# Side-chain replacements in a minibinder against a ChsH2 OB-fold protein

The target was a bacterial ChsH2 C-terminal OB-fold domain-containing protein.

Target sequence: MTTARQPGLYDPGETPPQLRASRCGACETVAFPAMTIGCEVCGAPAERLAASPIAAAGVLYSVATVHLHHGKDIEAPFTMAEIELDDGPLIRATLRDVVDVASIGQRVHAEWFTTGVDDDGNDVVEPRFVVSESMETAGTAS

Starting binder sequence: GELRLFAEFPFSEKRQAKLYEEPEPGKINLILYLNGREYFFTLPYPIPEEAIDEVFFEMWDVVRELIKRMQ

This is the structural model for those sequences.
Amino acid sequence: MTTARQPGLYDPGETPPQLRASRCGACETVAFPAMTIGCEVCGAPAERLAASPIAAAGVLYSVATVHLHHGKDIEAPFTMAEIELDDGPLIRATLRDVVDVASIGQRVHAEWFTTGVDDDGNDVVEPRFVVSESMETAGTAS
Amino acid sequence: GELRLFAEFPFSEKRQAKLYEEPEPGKINLILYLNGREYFFTLPYPIPEEAIDEVFFEMWDVVRELIKRMQ
Repeated sequence: MTTARQPGLYDPGETPPQLRASRCGACETVAFPAMTIGCEVCGAPAERLAASPIAAAGVLYSVATVHLHHGKDIEAPFTMAEIELDDGPLIRATLRDVVDVASIGQRVHAEWFTTGVDDDGNDVVEPRFVVSESMETAGTAS
Repeated sequence: GELRLFAEFPFSEKRQAKLYEEPEPGKINLILYLNGREYFFTLPYPIPEEAIDEVFFEMWDVVRELIKRMQ
């Protein structure tokens, strides 16, 4: 059994991962995390907002590696990315692996990553992004 | 104080922005090196842990915007 690290943002039963975004019925803005109280772009009321599951896939826009983290929630170093999702939002998320900077501009997608185990013994997962391959060709890796 | 590498923002094969922190009595200096230029900021010290994270995300926004202008 697997559980979402952040249940409001994604559901582990959806493979490949999807993100729980919102779409504004007035201006068509797609936002992640979902807007719930009103559209932050056009001001439309909450009644115009609809749930909009979107693919966790897009184009790698930028990366940042944190070497000194002053918080206690994650150990440095770790690599974050900005990802321009196909469905519109620019999001910040964690990369699974260190990437070559030449990967900026390439396609990325999320895979489930196990971060721990909850009190009931279920794996706790979150999406982490990896560079997408057009085909799985291990023979071209040197 | 001594400069410590806080974060790196690579954006091409040969270029990246580097953000350093330099603690000093009662303040912390943040120095962003981007494309041969320095961008200098000072915050009072000690600062709340959450404020440090906010500074990181703000600097990432600055780097992204500066990179857009260079292209």

Every structure and every effect on binding described here was computed rather than measured.

## 1. Pro10→Phe

For binding to the target, Pro10→Phe was predicted to be beneficial. In the binder's first strand, proline had rested against target Val63 and Val101. Phenylalanine kept the Val101 contact and formed a backbone hydrogen bond with Val63, while neighbouring binder Phe11 settled against target Tyr61 and Ser62. Proline has no backbone NH, so removing it probably let the strand pair further along the target. The replacement was carried forward.

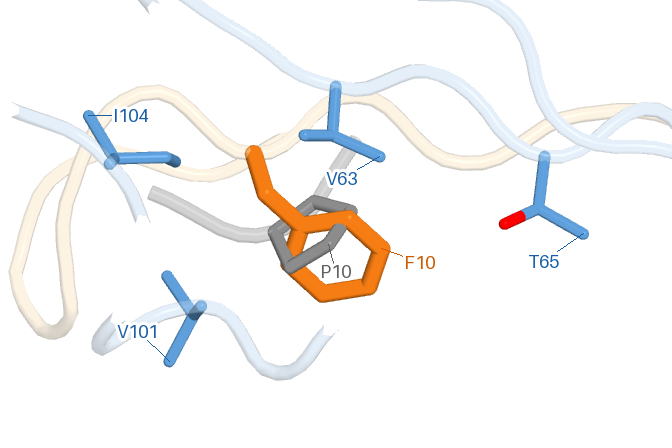
Pro10→Phe, with the old side chain in gray, the new one in orange, and target Val63, Thr65, Val101 and Ile104 in blue. Throughout, dashed lines are the polar contacts of just the one model drawn; the discussion ignores those that don't recur across predictions.

## 2. Phe9→Gln/Lys68→Arg

Predicted binding by the Phe9→Gln/Lys68→Arg mutant fell far behind that of the best design so far. Binder Phe9, in the first strand, had covered target Ala64, whereas Lys68, in the helix, had only grazed target Tyr61. The mutant could not be placed reliably on the target. Losing a hydrophobic ring seemed the likelier cause, but neither replacement was tried alone. Both were dropped.

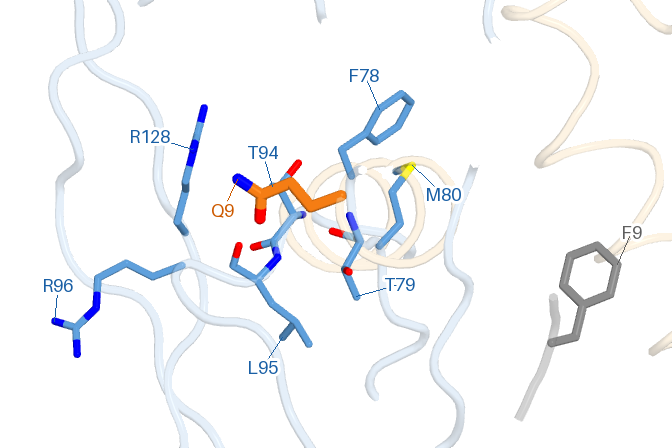
Phe9→Gln, with the mutant laid onto the earlier design's pose and target residues including Phe78, Thr79 and Met80.

## 3. Phe57→Ser

The Phe57→Ser mutant showed a loss in computed affinity. From the binder's helix, phenylalanine had lain against target Met80 and Arg92. Serine preserved a backbone hydrogen bond to Arg92 but gave up the packing with both, presumably because it was too small and polar to cover those long side chains. Phenylalanine stayed.

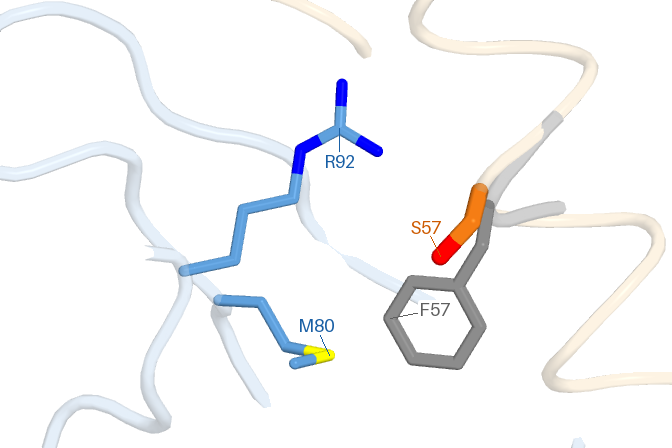
Phe57→Ser beside target Met80 and Arg92.

## 4. Glu8→Asp

For predicted binding, Glu8→Asp was inconsequential. In the binder's first strand, both acids paired their backbone with target Thr65 and hydrogen-bonded to target His67. The shorter aspartate no longer leaned on that histidine, which suggested that this packing added little. The replacement was not kept.

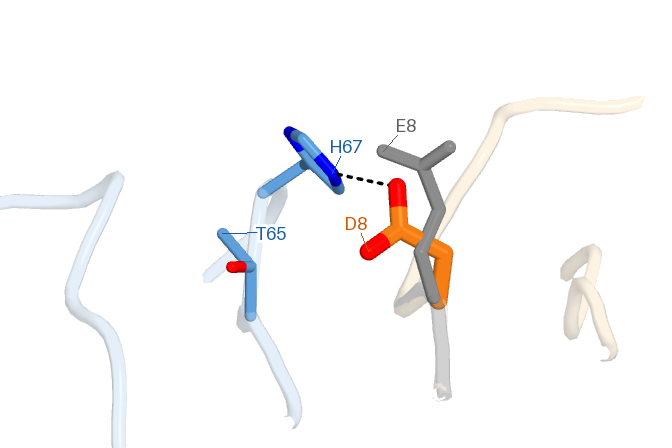
Glu8→Asp beside target Thr65 and His67.

## 5. Phe57→Tyr

Modelled binding by the Phe57→Tyr mutant resembled that of the best design so far. Tyrosine reproduced the packing against target Met80 and Arg92, along with the backbone hydrogen bond to Arg92. Set beside the serine result, this implied that the ring did the useful work and that an added hydroxyl was merely tolerated. Phenylalanine was retained.

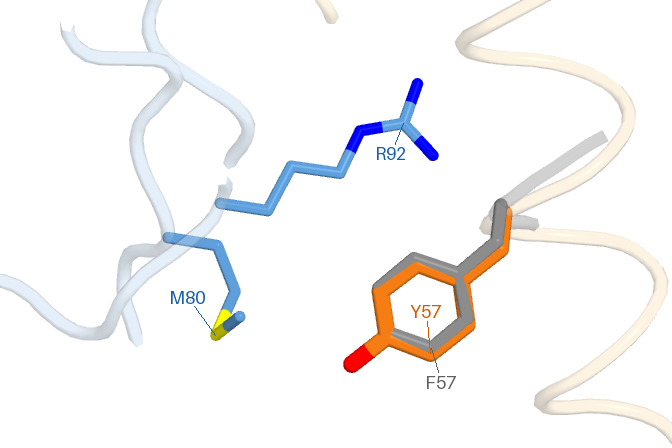
Phe57→Tyr with target Met80 and Arg92.

## 6. Glu8→Pro/Phe57→Tyr

The Glu8→Pro/Phe57→Tyr mutant showed a large loss in predicted affinity. Binder position 8 lost its hydrogen bonds to target Thr65 and His67, and binder Tyr57 no longer lay against target Met80 and Arg92. Because tyrosine alone had been harmless, proline was the probable culprit: lacking an NH, it was poorly suited to pairing with the target's strand. The pair was discarded.

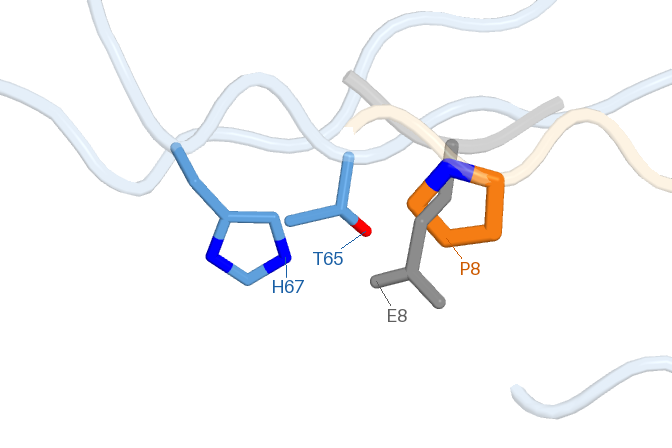
Glu8→Pro near target Thr65 and His67.

## 7. Phe6→Leu

Phe6→Leu was beneficial for computed binding. Like phenylalanine, leucine at this first-strand position made backbone hydrogen bonds with target His67 and Leu68 and nestled against Leu68. The differences lay in the binder's helix, where Glu49 gained a hydrogen bond to target His70 and Asp53 engaged target His69 and His70, although binder Phe57 lost its packing with target Arg92. The smaller side chain may have let the helix settle toward the target's histidine-rich loop. Leucine was carried forward.

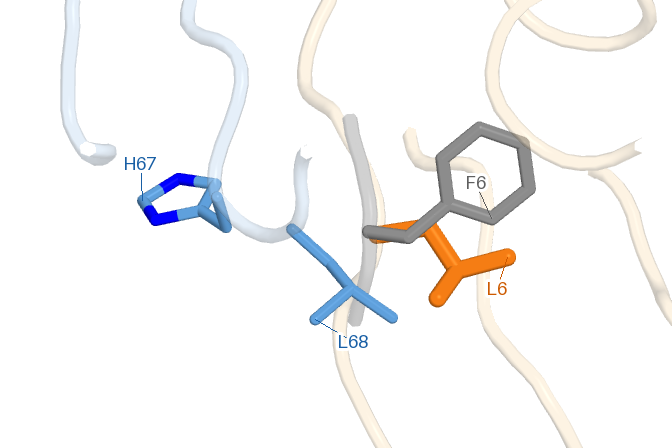
Phe6→Leu beside target His67 and Leu68.

## 8. Trp60→Gln

Predicted binding by the Trp60→Gln mutant trailed that of the best design so far by a wide margin. From the binder's helix, tryptophan had spanned target Ala64, Met80, Ala81, Glu82 and Arg92 and hydrogen-bonded to target Ser62. Glutamine kept only the hydrogen bond, and binder Phe11 also lost its hold on target Tyr61 and Ser62. A polar link apparently could not substitute for the broad indole surface, and tryptophan stayed.

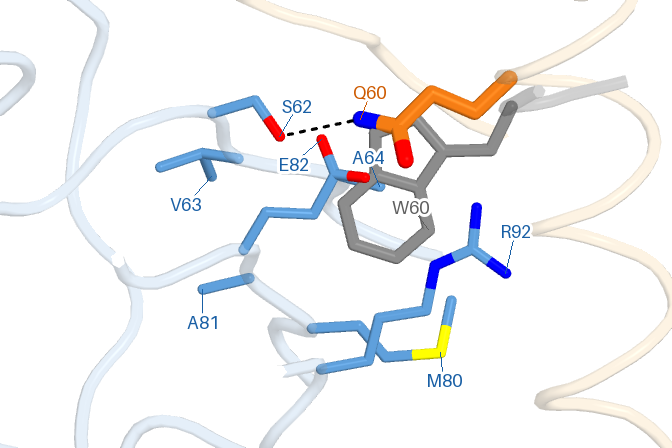
Trp60→Gln among target Ser62, Val63, Ala64, Met80, Ala81, Glu82 and Arg92.

## 9. Ala51→Asn

The Ala51→Asn mutant showed a steep drop in modelled affinity. Neither residue at this helix position made steady contact with the target, so direct contacts did not explain the result. Nearby, binder Glu49 lost its bond to target His70, and binder Asp53 its packing with target His69. Asparagine favors helices less than alanine does and may have unsettled this stretch. Alanine was kept.

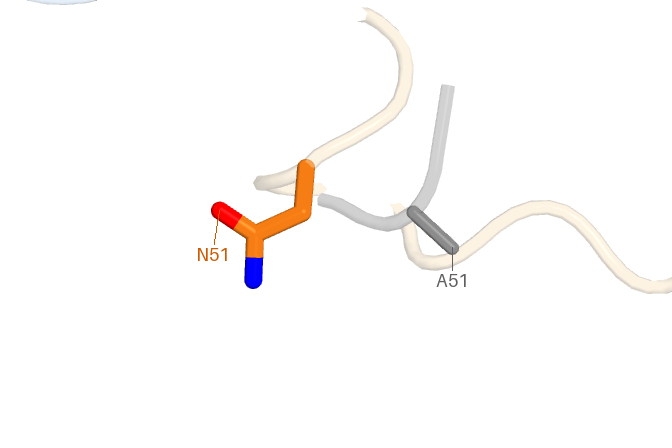
Ala51→Asn, with the old binder laid onto the new pose and no target residue close enough to draw.

## 10. Phe56→Ser

For binding to the target, Phe56→Ser was predicted to make little difference. The ring had reached from the binder's helix to target Ala64, Val66 and Met80, whereas serine made no lasting contact. However, binder Phe57 now met target Val66, and binder Asp53 added contacts with target His70 and Gly71, so the neighbours may have compensated. The replacement was not adopted.

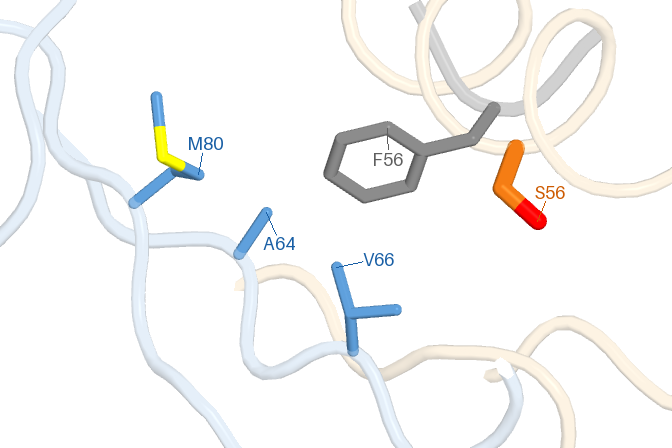
Phe56→Ser with target Ala64, Val66 and Met80.

## 11. Glu21→Val/Asp53→Asn

Computed binding by the Glu21→Val/Asp53→Asn mutant surpassed that of the best design so far. In the binder's second strand, Glu21 had lacked a steady partner, and valine only brushed target Leu68. In the helix, Asn53 kept aspartate's hydrogen bonds to target His69 and the His70 backbone and also packed against His70, as did binder Glu50.

A closer fit to the loop may have helped, as may shedding two negative charges opposite an acidic target. Neither replacement could be credited alone, and both were carried forward.

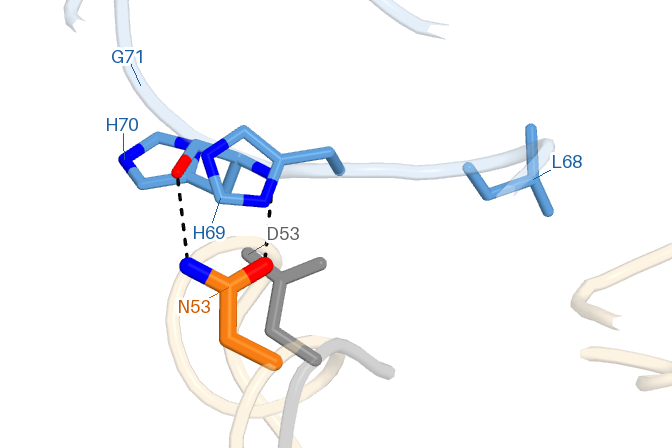
Asp53→Asn beside target Leu68, His69, His70 and Gly71.

## 12. Phe57→Tyr

Tried on the updated design, Phe57→Tyr gave essentially no change in predicted affinity. Either ring lay against target Met80 and Arg92, with the backbone hydrogen bond to Arg92 intact. The hydroxyl again found no evident partner, and phenylalanine remained.

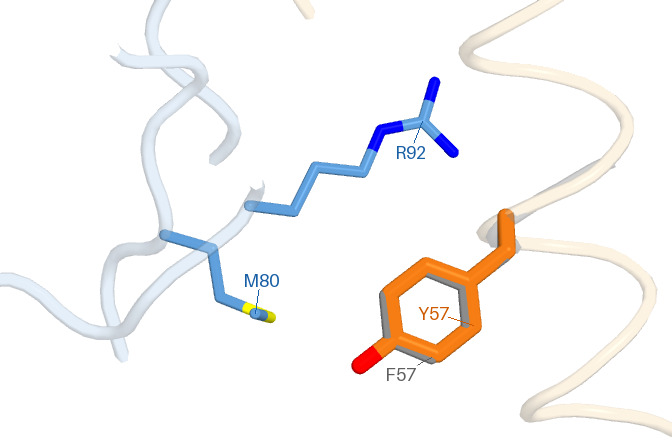
Phe57→Tyr next to target Met80 and Arg92.

## 13. Leu5→Trp

For modelled binding, Leu5→Trp was harmful. Both side chains touched target His67 from the binder's first strand. With tryptophan, though, binder Glu8 lost its hydrogen bond to that histidine, and target Leu68 met binder Ile52 instead of binder Leu6. The bulky indole probably disturbed the fit of its neighbours, and leucine was kept.

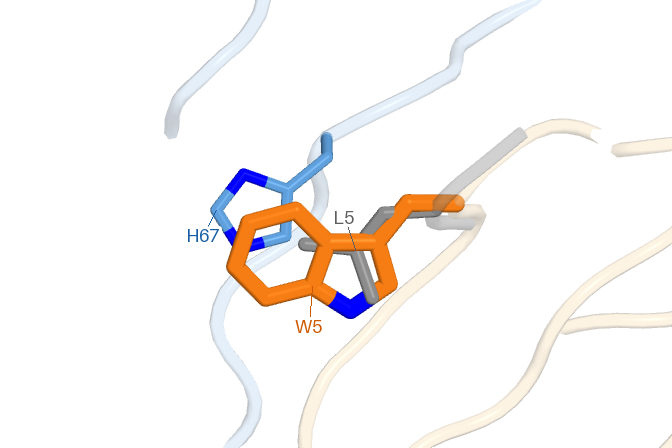
Leu5→Trp beside target His67.

## 14. Glu13→Leu/Ile52→Lys

Binding by the Glu13→Leu/Ile52→Lys mutant was predicted to lag far behind that of the best design so far. Glu13, in a binder loop, had only skimmed target Val101, while Ile52, in the helix, had rested on target His69. No dependable arrangement of the mutant complex emerged. A charge at the hydrophobic position 52 was a plausible cause, but the two effects could not be separated. Neither replacement was kept.

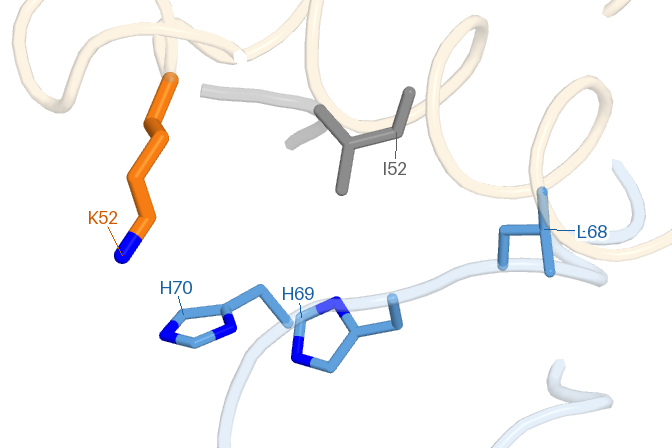
Ile52→Lys, with the mutant laid onto the earlier design's pose near target Leu68, His69 and His70.

## 15. Glu8→Asp

On the updated design, Glu8→Asp left computed affinity about the same. Aspartate once more kept the hydrogen bonds to target Thr65 and His67 while giving up the packing against His67. This supported the idea that the bonds mattered more than side-chain length. Glutamate stayed.

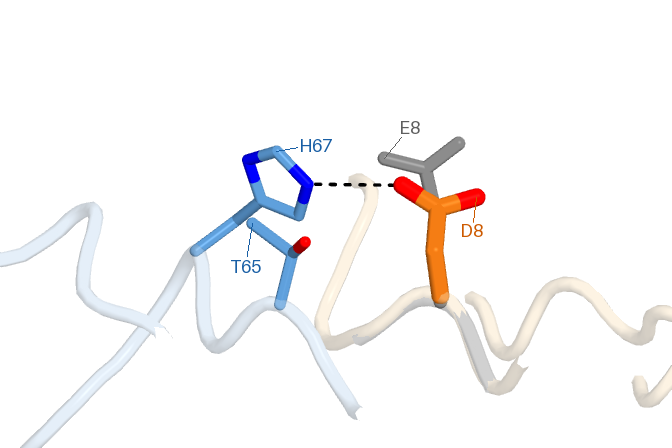
Glu8→Asp with target Thr65 and His67.

## 16. Leu6→Tyr/Glu50→Arg

Leu6→Tyr/Glu50→Arg was detrimental to predicted binding. Tyrosine preserved leucine's contacts with target His67 and Leu68. In the binder's helix, arginine lost glutamate's contact with target His70, and binder Asn53 lost both its packing there and its hydrogen bonds to the loop. Either the return of a large ring at position 6 or the charge reversal at 50 could have shifted the helix. The pair was dropped.

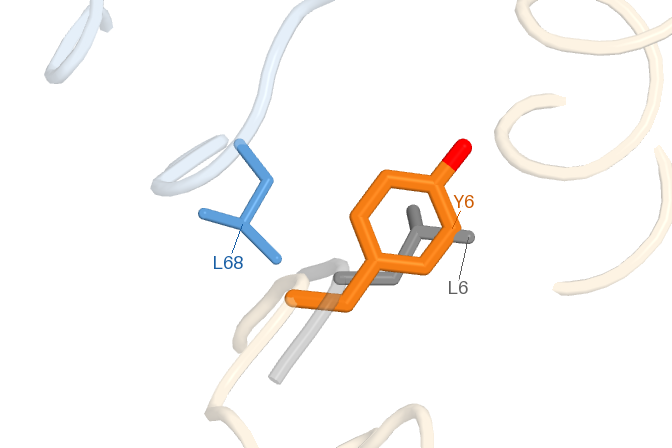
Leu6→Tyr beside target Leu68.

## 17. Gln16→Met

Expected binding by the Gln16→Met mutant was close to that of the best design so far. Glutamine, in the binder's second strand, had made only glancing contact with target Val101, and methionine found no steady partner. The position seemed too peripheral for extra hydrophobicity to help, and glutamine was retained.

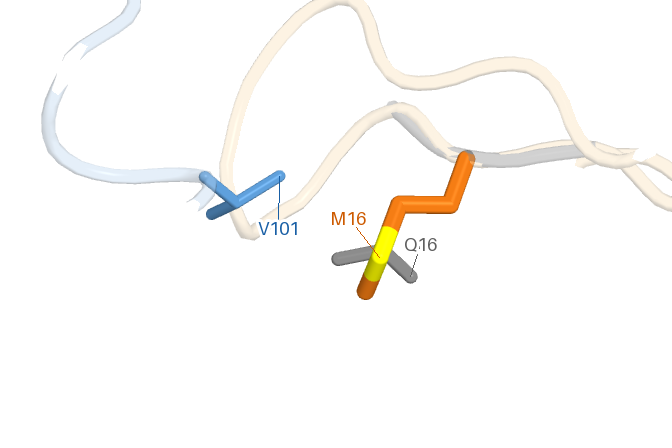
Gln16→Met near target Val101.

## What this target wants from a binder

The best design overall was mutant 11, which carried Phe6→Leu/Pro10→Phe/Glu21→Val/Asp53→Asn. Its interface was modelled with confidence, and its predicted binding far exceeded that of the starting design.

Final binder sequence: GELRLLAEFFFSEKRQAKLYVEPEPGKINLILYLNGREYFFTLPYPIPEEAINEVFFEMWDVVRELIKRMQ

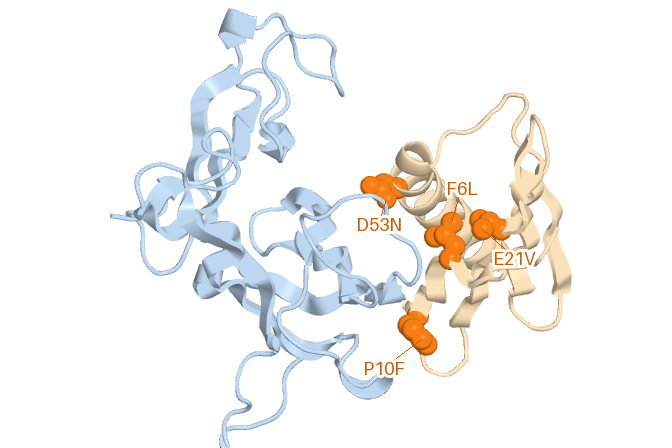
The whole final complex, with the target in pale blue, the binder in pale orange and the side chains that differ from the start as orange spheres.

The predictions favored a binder strand whose backbone paired, through positions 6, 8 and 10, with the target from Val63 to Leu68. Leucine suited positions 5 and 6, either acid served at 8, and the best design had phenylalanines at 9 to 11 over target Tyr61 to Ala64 and Val101.

On the binder's helix, they favored tryptophan at 60 and an aromatic ring at 57, both against target Met80 and Arg92, whereas the ring at 56 was dispensable. Binder Asp61 and Arg64 formed salt bridges with target Arg92 and Glu82, respectively, but were never varied. Target His69 and His70 were best met by binder Glu50, hydrophobic Ile52 and neutral, hydrogen-bonding Asn53, the last tried only together with Val21.

The predictions argued against proline in the pairing strand, bulkier rings at binder positions 5 and 6, smaller polar residues at 57 and 60, and asparagine in place of Ala51, even though that position made no steady target contact. Glutamine at 9 and positive charges at 50 or 52 were also suspect, though only on the evidence of double mutants.